Student: The target is 6-carboxy-5,6,7,8-tetrahydropterin synthase from Myxococcia: MVAFRPGIVWTQISHRRRNLQRPLYLPWRHTLMKRFGIRVDKQYFNFGSAHFLLFPDGTREELHGHNYQCTVDVIGALGDGDVVLDFIPFKPIVKQCCDELDHLTLLPRDSKWLTITEHEKEIEVWHGEDRFIFPKRDVRILPIPNTSSERLAEFIAGEILKRTRKMLPTTQIHSIRVSVQESPGQAGIFEETLTD

The starting nanobody, numbered sequentially, is: QVQLVESGGGLVQAGGSLRLSCAASGSVSGILTIGWYRQAPGKQRELVAVISRTGSTAYADSVEGRSTISSDNAKNTVYLQLSSLKPEDTAVYYCNASAQGRSPLEPLEFYWGQGTQVTVSS

Folding the sequences together gives this model.
């Protein structure tokens, strides 16, 4: 947080000094910080999936699909070579996370409105009196309570972070932001600031 | 369970070509992506190329324009064609699959092959 604050006009012998003099600067020392980040938003960060949303009153929309588009922003520390992370290995990580959702019906494992039952070759889903039966290969069950664009963004961010730690272990990520666009002009966003 | 077996590595002169094969067996219907990775001595393993169930592909910049990943679904085999090979491409090349296991309620499983050596001499 940078302060061009009216009323914070320091004189100073203090021009250059250790900000050690007086201040109870502690509250306002949310100071100017350089923050560096990268964005990846390749056209191929997409997935076509079917889903339905559960509403707060327990009702459900009809099963339908979207062509989702994913954008990822990462804020982090500069490493060797003055980059936050290497695009070359990072872009394929994002691509793989998207592809693992593609051409699937996405189901929310943690929904309080659905009963999901696994059979030998099928997944059975009940919502009230409505029943769905899917071949296992046609679905993916995600550890989220609803398949909103926001929860999909949260899920994708988690997957990206896990893989980035394994593949790019020297990267110091301070925050990640994932945008999942379900249609032109509409996107769900997840953003998380990570503690070191 | 999925098993992956790589083949097609070997010694090649700079400027040459190789075709690597990754044959998948076992519970192949749950595979969502297959990727090729490589690891040079003293380096971390890096993704080279990936192909999805629908044939969508992506490549690392270091091999883009010099590589093609493709699949033959009838043989459950994914190929990586490398051309214009450079000494920097020398590495062990590994095949990787991300797949649903026995249950779609469980996290994805990741499978690795044993690797195939590619050596590019100057």
């Amino acid at each position: 947080m940078v302060a061009f604050r009216p009323g914070i006009v320091w004189t100073q012998i203090s021009h250059r000094r250790r900000n050690l003099q007086r201040p109870l600067y502690l509250p306002w020392r949310h100071t100017l910080m350089k923050r560096f980040g990268i964005r990846v938003d390749k056209q191929y960060f997409n997935f076509g999936s079917a889903h339905f949303l559960l509403f707060p009153d327990g009702t459900r929309e009809e099963l339908h699909g979207h062509n989702y588009q994913c954008t990822v922003d990462v804020i982090g520390a500069l490493g060797d070579g003055d980059v936050v992370l290497d695009f070359i290995p990072f872009k394929p990580i994002v691509k793989q996370c998207c592809d693992e959702l593609d051409h699937l019906t996405l189901l929310p494992r943690d929904s309080k409105w659905l009963t999901i039952t696994e059979h030998e070759k099928e997944i059975e889903v009940w919502h009230g009196e409505d029943r769905f039966i899917f071949p296992k290969r046609d679905v993916r069950i995600l550890p989220i309570p609803n398949t909103s664009s926001e929860r999909l963004a949260e899920f994708i961010a988690g997957e990206i972070l896990k893989r980035t730690r394994k593949m790019l272990p020297t990267t110091q990520i301070h925050s990640i932001r994932v945008s999942v666009q379900e249609s032109p002009g509409q996107a769900g966003i997840f953003e998380e600031t990570l503690t070191d | 369970q999925v098993q992956l077996v790589e083949s097609g590595g070997g010694l090649v002169q700079a400027g040459g070509s190789l075709r690597l094969s990754c044959a998948a067996s076992g519970s192949v219907s749950g595979i969502l992506t297959i990727g090729w990775y490589r690891q040079a001595p003293g380096k971390q393993r890096e993704l080279v190329a990936v192909i999805s169930r629908t044939g969508s592909t992506a490549y690392a910049d270091s091999v883009e324009g010099r590589s093609t990943i493709s699949s033959d679904n009838a043989k459950n085999t994914v190929y990586l064609q490398l051309s214009s090979l450079k000494p920097e491409d020398t590495a062990v090349y590994y095949c990787n699959a991300s797949a649903q296991g026995r249950s779609p309620l469980e996290p994805l499983e990741f499978y690795w092959g044993q690797g195939t050596q590619v050596t590019v001499s100057s």

Tutor: All structures and binding changes here are computed predictions, not measurements.

Student: I'm planning to introduce R102P and L105F into the binder. What happens to binding?

Tutor: Predicted binding increases, making this the current lead. In CDR3, L105 touches only the target's I141, while F105 also reaches R109 and I116. P102 gives up arginine's backbone hydrogen bond to the target's K136. The larger ring plausibly covers this greasy patch better, though neither substitution is isolated.

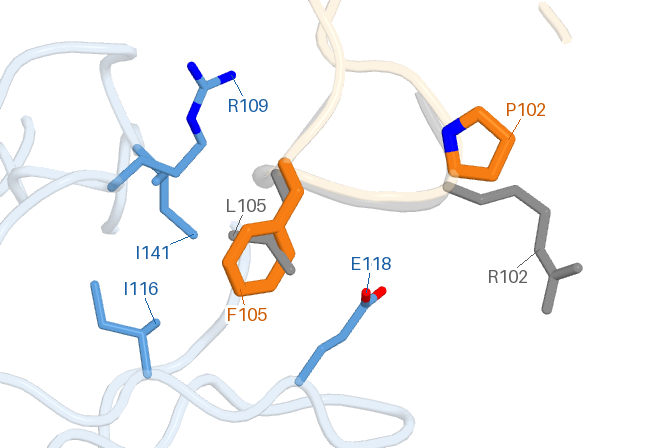
Binder substitutions L105F and R102P, old side chains gray and new orange, with target R109, I116, E118 and I141 in blue. In every panel, a dashed line is a polar contact in that particular model; the description keeps to bonds found in a majority of the models.

Student: If we introduced S52F, N96H and L108V, should we expect improvement?

Tutor: No, expect a steep decline, with no reliable placement of the binder. In the current lead, CDR2's S52 sits against target D99, while in CDR3, N96 hydrogen-bonds to target Q96 and L108 meets target E100 and R140. Bulkier residues at 52 or 96 might crowd the interface, but the cause is unresolved.

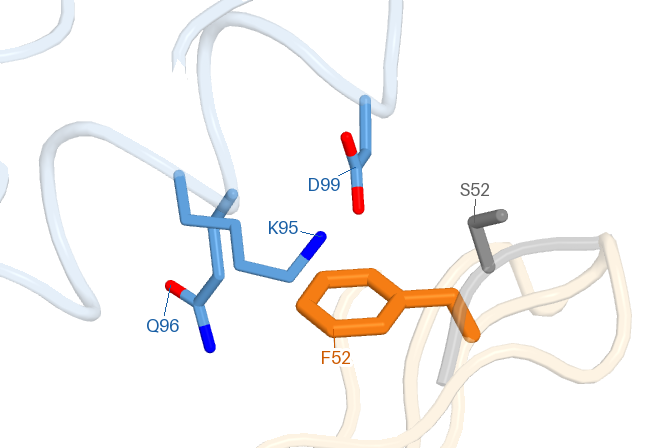
S52F with target K95, Q96 and D99.

Student: How is the favourability of binding affected by R53E, N96L and F105Y?

Tutor: It goes down sharply in the prediction, again without a trustworthy binding arrangement. CDR2's R53 normally touches target L104 and hydrogen-bonds to the target's R137 backbone. Reversing its charge, removing N96's polar amide or adding a hydroxyl to F105 could each contribute.

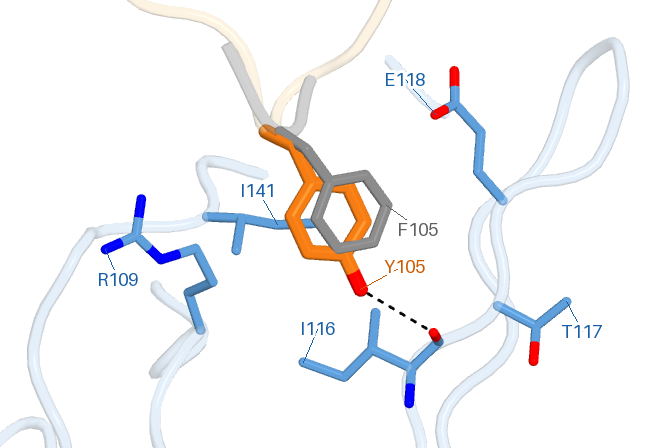
F105Y with target R109, I116, E118 and I141.

Student: Does L108N make the binder stick better?

Tutor: No, predicted binding stays roughly where it was, so the current lead stands. Leucine rests against target E100 and R140; asparagine loses R140 but hydrogen-bonds to E100. The polar contact may offset the lost packing.

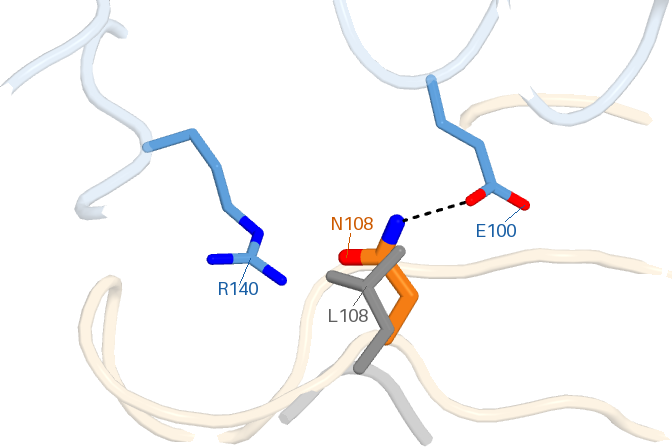
L108N with target E100 and R140.

Student: I'm planning Q100L, P104L and E109D in CDR3. What happens?

Tutor: Predicted binding increases, and this becomes the current lead. Position 100 trades a hydrogen bond to the target's V139 backbone for packing against R137. The binder's L104 keeps proline's contacts with target I123 and I141, adds K136 and V139, and hydrogen-bonds through its backbone to E118. Unlike proline, leucine has a backbone NH to donate, which may help. Position 109 makes no lasting contact either way, and the credit cannot be divided.

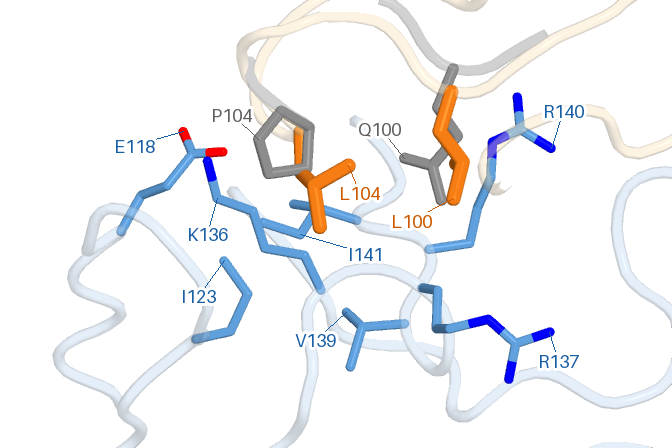
P104L and Q100L with target E118, I123, K136, R137, V139 and I141.

Student: If we introduced L100G, F105L and F110H, should the binder improve?

Tutor: No, expect a large decline. G100 loses target R137, L105 retains only I141 from phenylalanine's patch, and H110 merely grazes R163, which F110 lies against. Together they strip hydrophobic surface from CDR3, a likely explanation.

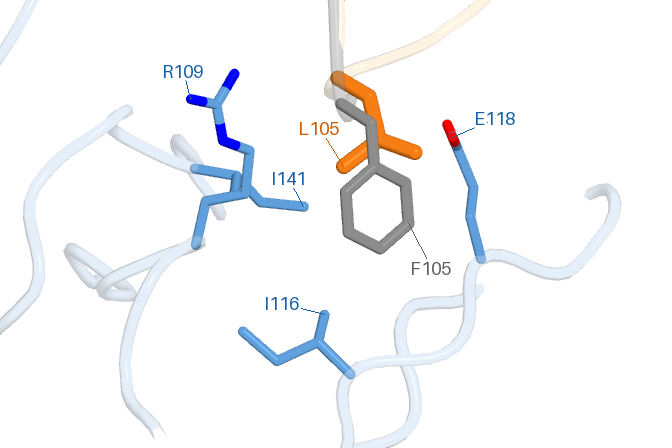
F105L with target R109, I116, E118 and I141.

Student: How does L32A affect the favourability of binding?

Tutor: It drops sharply in the prediction. This CDR1 leucine contacts target E100 and L104, whereas alanine reaches only E100. Binder Q44 and V50 also lose contacts with target P169 and Q96, suggesting that leucine helps seat the whole nanobody.

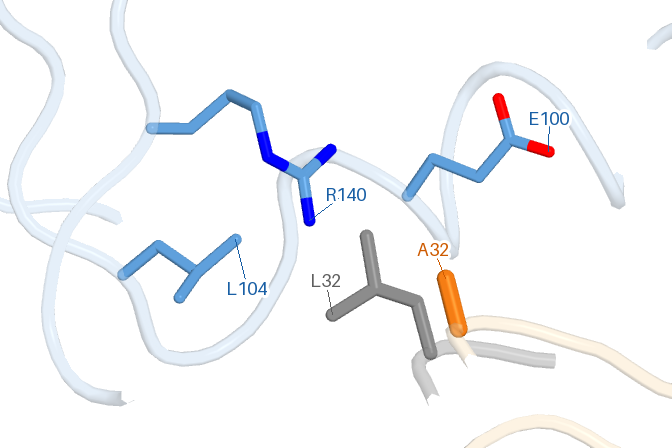
L32A with target E100, L104 and R140.

Student: Does L100G alone make it stick better?

Tutor: No, predicted binding is worse. Packing against target R137 disappears, as does the backbone hydrogen bond from binder P102 to target K136. Glycine may also loosen the loop. The decline is smaller than with F105L and F110H included, so that pair probably adds its own cost.

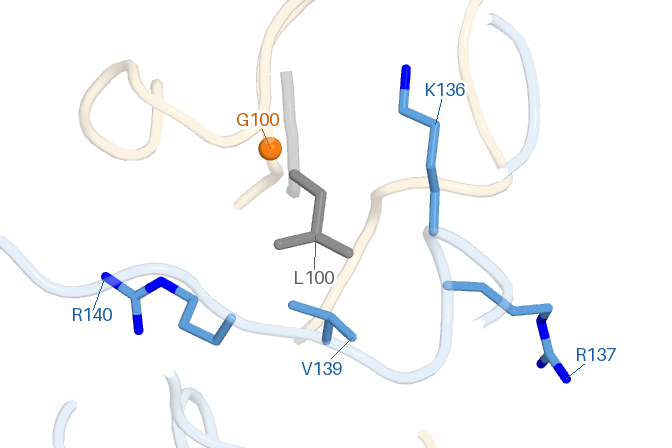
L100G with target K136, R137 and V139.

Student: I'm planning F110D. What happens to binding?

Tutor: Predicted binding decreases. Phenylalanine lies against target R163, while aspartate only brushes K166 and forms no salt bridge. Despite these positive neighbours, a broad ring seems more useful than a short acid.

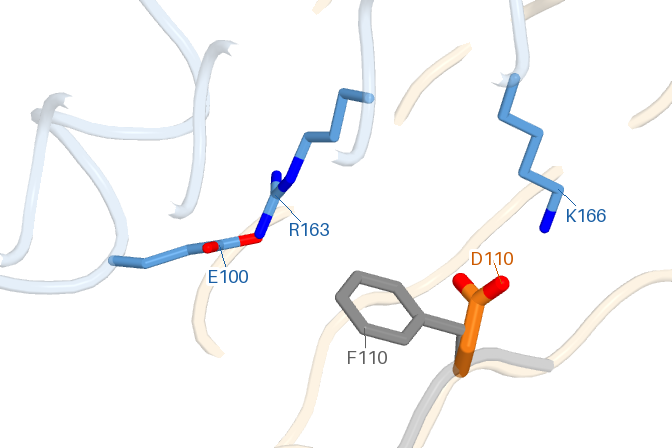
F110D with target E100, R163 and K166.

Student: If we introduced L32G and S98A, should we expect improvement?

Tutor: No, expect a severe decline. G32 loses target E100 and L104, and A98 in CDR3 lacks the hydroxyl that hydrogen-bonds to E100. Since shortening L32 is already very costly, serine's own contribution remains uncertain.

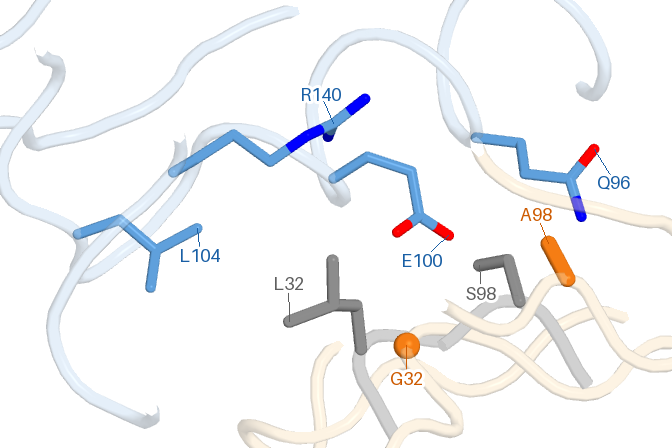
S98A and L32G with target Q96, E100 and L104.

Student: How is the favourability of binding affected by G30S?

Tutor: It goes up in the prediction, and this becomes the current lead. Neither residue at this CDR1 position touches the target consistently, and binder R53 loses its hydrogen bond to target R137, so contacts don't explain the gain. Serine might steady the loop.

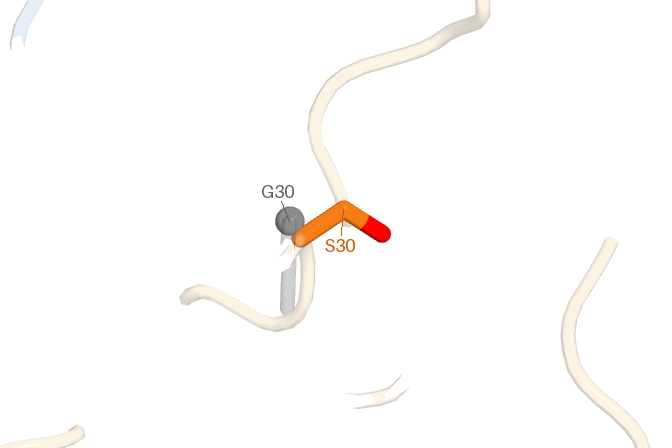
G30S, with no target residue close enough to draw.

Student: Do L32F and L104V make the binder stick better?

Tutor: No, predicted binding is much worse. F32 extends beyond target E100 to L104 and R140, but the binder's V104 loses target K136 and V139 while keeping its backbone bond to E118. Valine may be too short, or phenylalanine too bulky; added contacts don't guarantee a better fit.

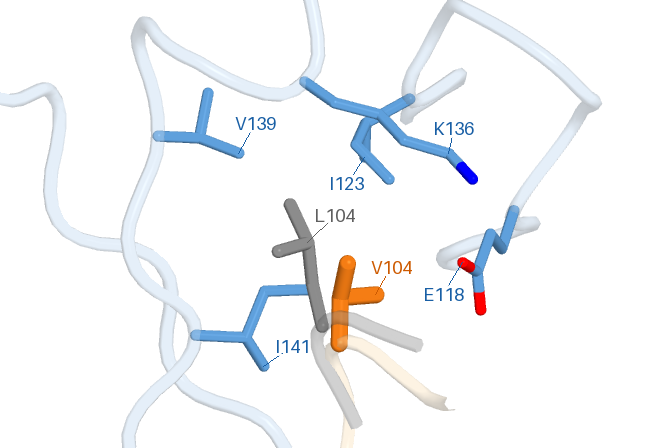
Binder L104V with target E118, I123, K136, V139 and I141.

Student: I'm planning S56N. What happens?

Tutor: Predicted binding decreases. This CDR2 serine hydrogen-bonds to target K95, whereas asparagine only skims K95 and N46. Both are polar, but the short hydroxyl apparently suits the spacing better.

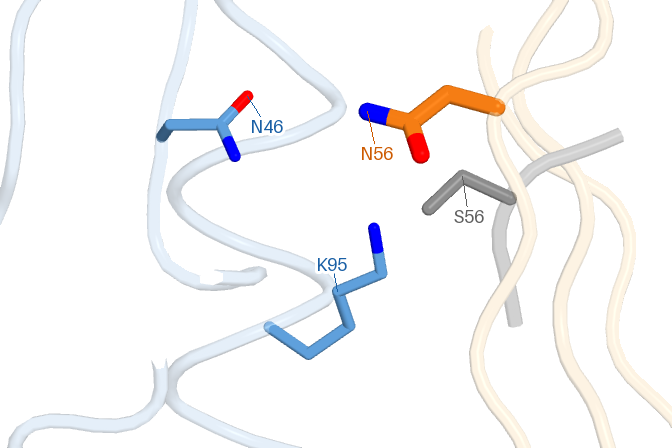
S56N with target N46 and K95.

Student: If we introduced T33R and F110L, should the binder improve?

Tutor: No, expect a large decline. In CDR1, R33 gains a salt bridge to target E100 but loses threonine's hydrogen bond to Q96. L110 leaves target R163, and the framework's E64 loses its salt bridge to target K91. Either substitution could be responsible.

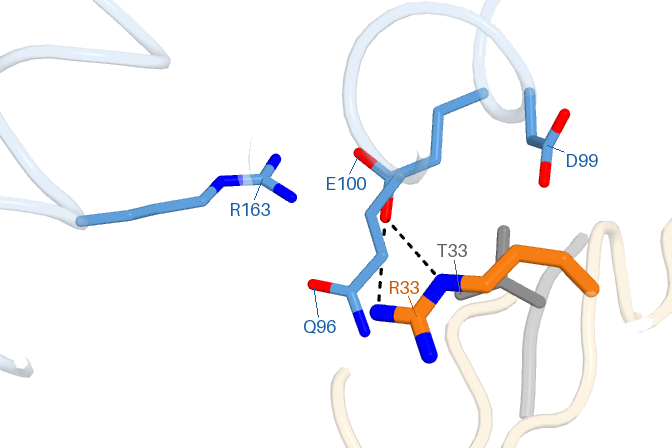
T33R with target Q96, D99, E100 and R163.

Student: How do T57E and L108M affect the favourability of binding?

Tutor: It falls steeply in the prediction. CDR2's position 57 hardly touches the target either way, and M108 keeps leucine's contacts with target E100 and R140, so local contacts explain little. Binder L47, V50 and E64 lose contacts with target I93, P92 and K91 respectively, hinting at a wider shift.

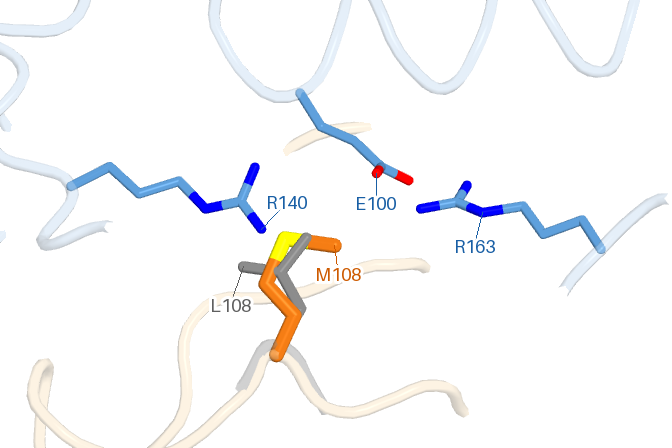
L108M with target E100, R140 and R163.

Student: Which design is best overall?

Tutor: The one carrying G30S, Q100L, R102P, P104L, L105F and E109D, with a confidently modelled interface and far better predicted binding than the start: QVQLVESGGGLVQAGGSLRLSCAASGSVSSILTIGWYRQAPGKQRELVAVISRTGSTAYADSVEGRSTISSDNAKNTVYLQLSSLKPEDTAVYYCNASALGPSLFEPLDFYWGQGTQVTVSS

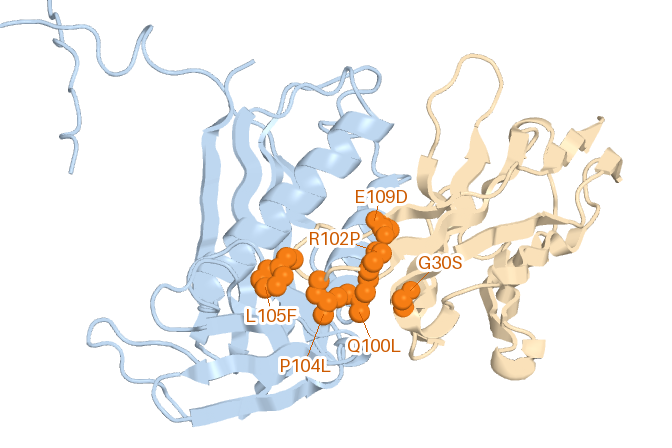
The final complex, target pale blue and binder pale orange, with side chains that differ from the start as orange spheres.

Student: What does this target want from a binder?

Tutor: The predictions favor a hydrophobic CDR3, with leucine at 100 against target R137, leucine at 104 against I123, V139 and I141, and phenylalanines at 105, against R109, I116 and I141, and at 110, against R163. The support for 104 and 105 comes from combined substitutions.

Along the target's helix from K91 to E100, they favor the binder's L32 beside E100 and its small hydroxyl residues: S56 bonding to K95 and, less certainly, T33 to Q96 and S98 to E100. Framework D61 and E64 pair with target K91. Serine beats glycine at binder position 30, and 108 accepts leucine or asparagine.

They argue against shrinking the binder's L32 or L100, making F110 acidic, or lengthening S56. Replacing N96 also warrants caution, though it is never changed alone.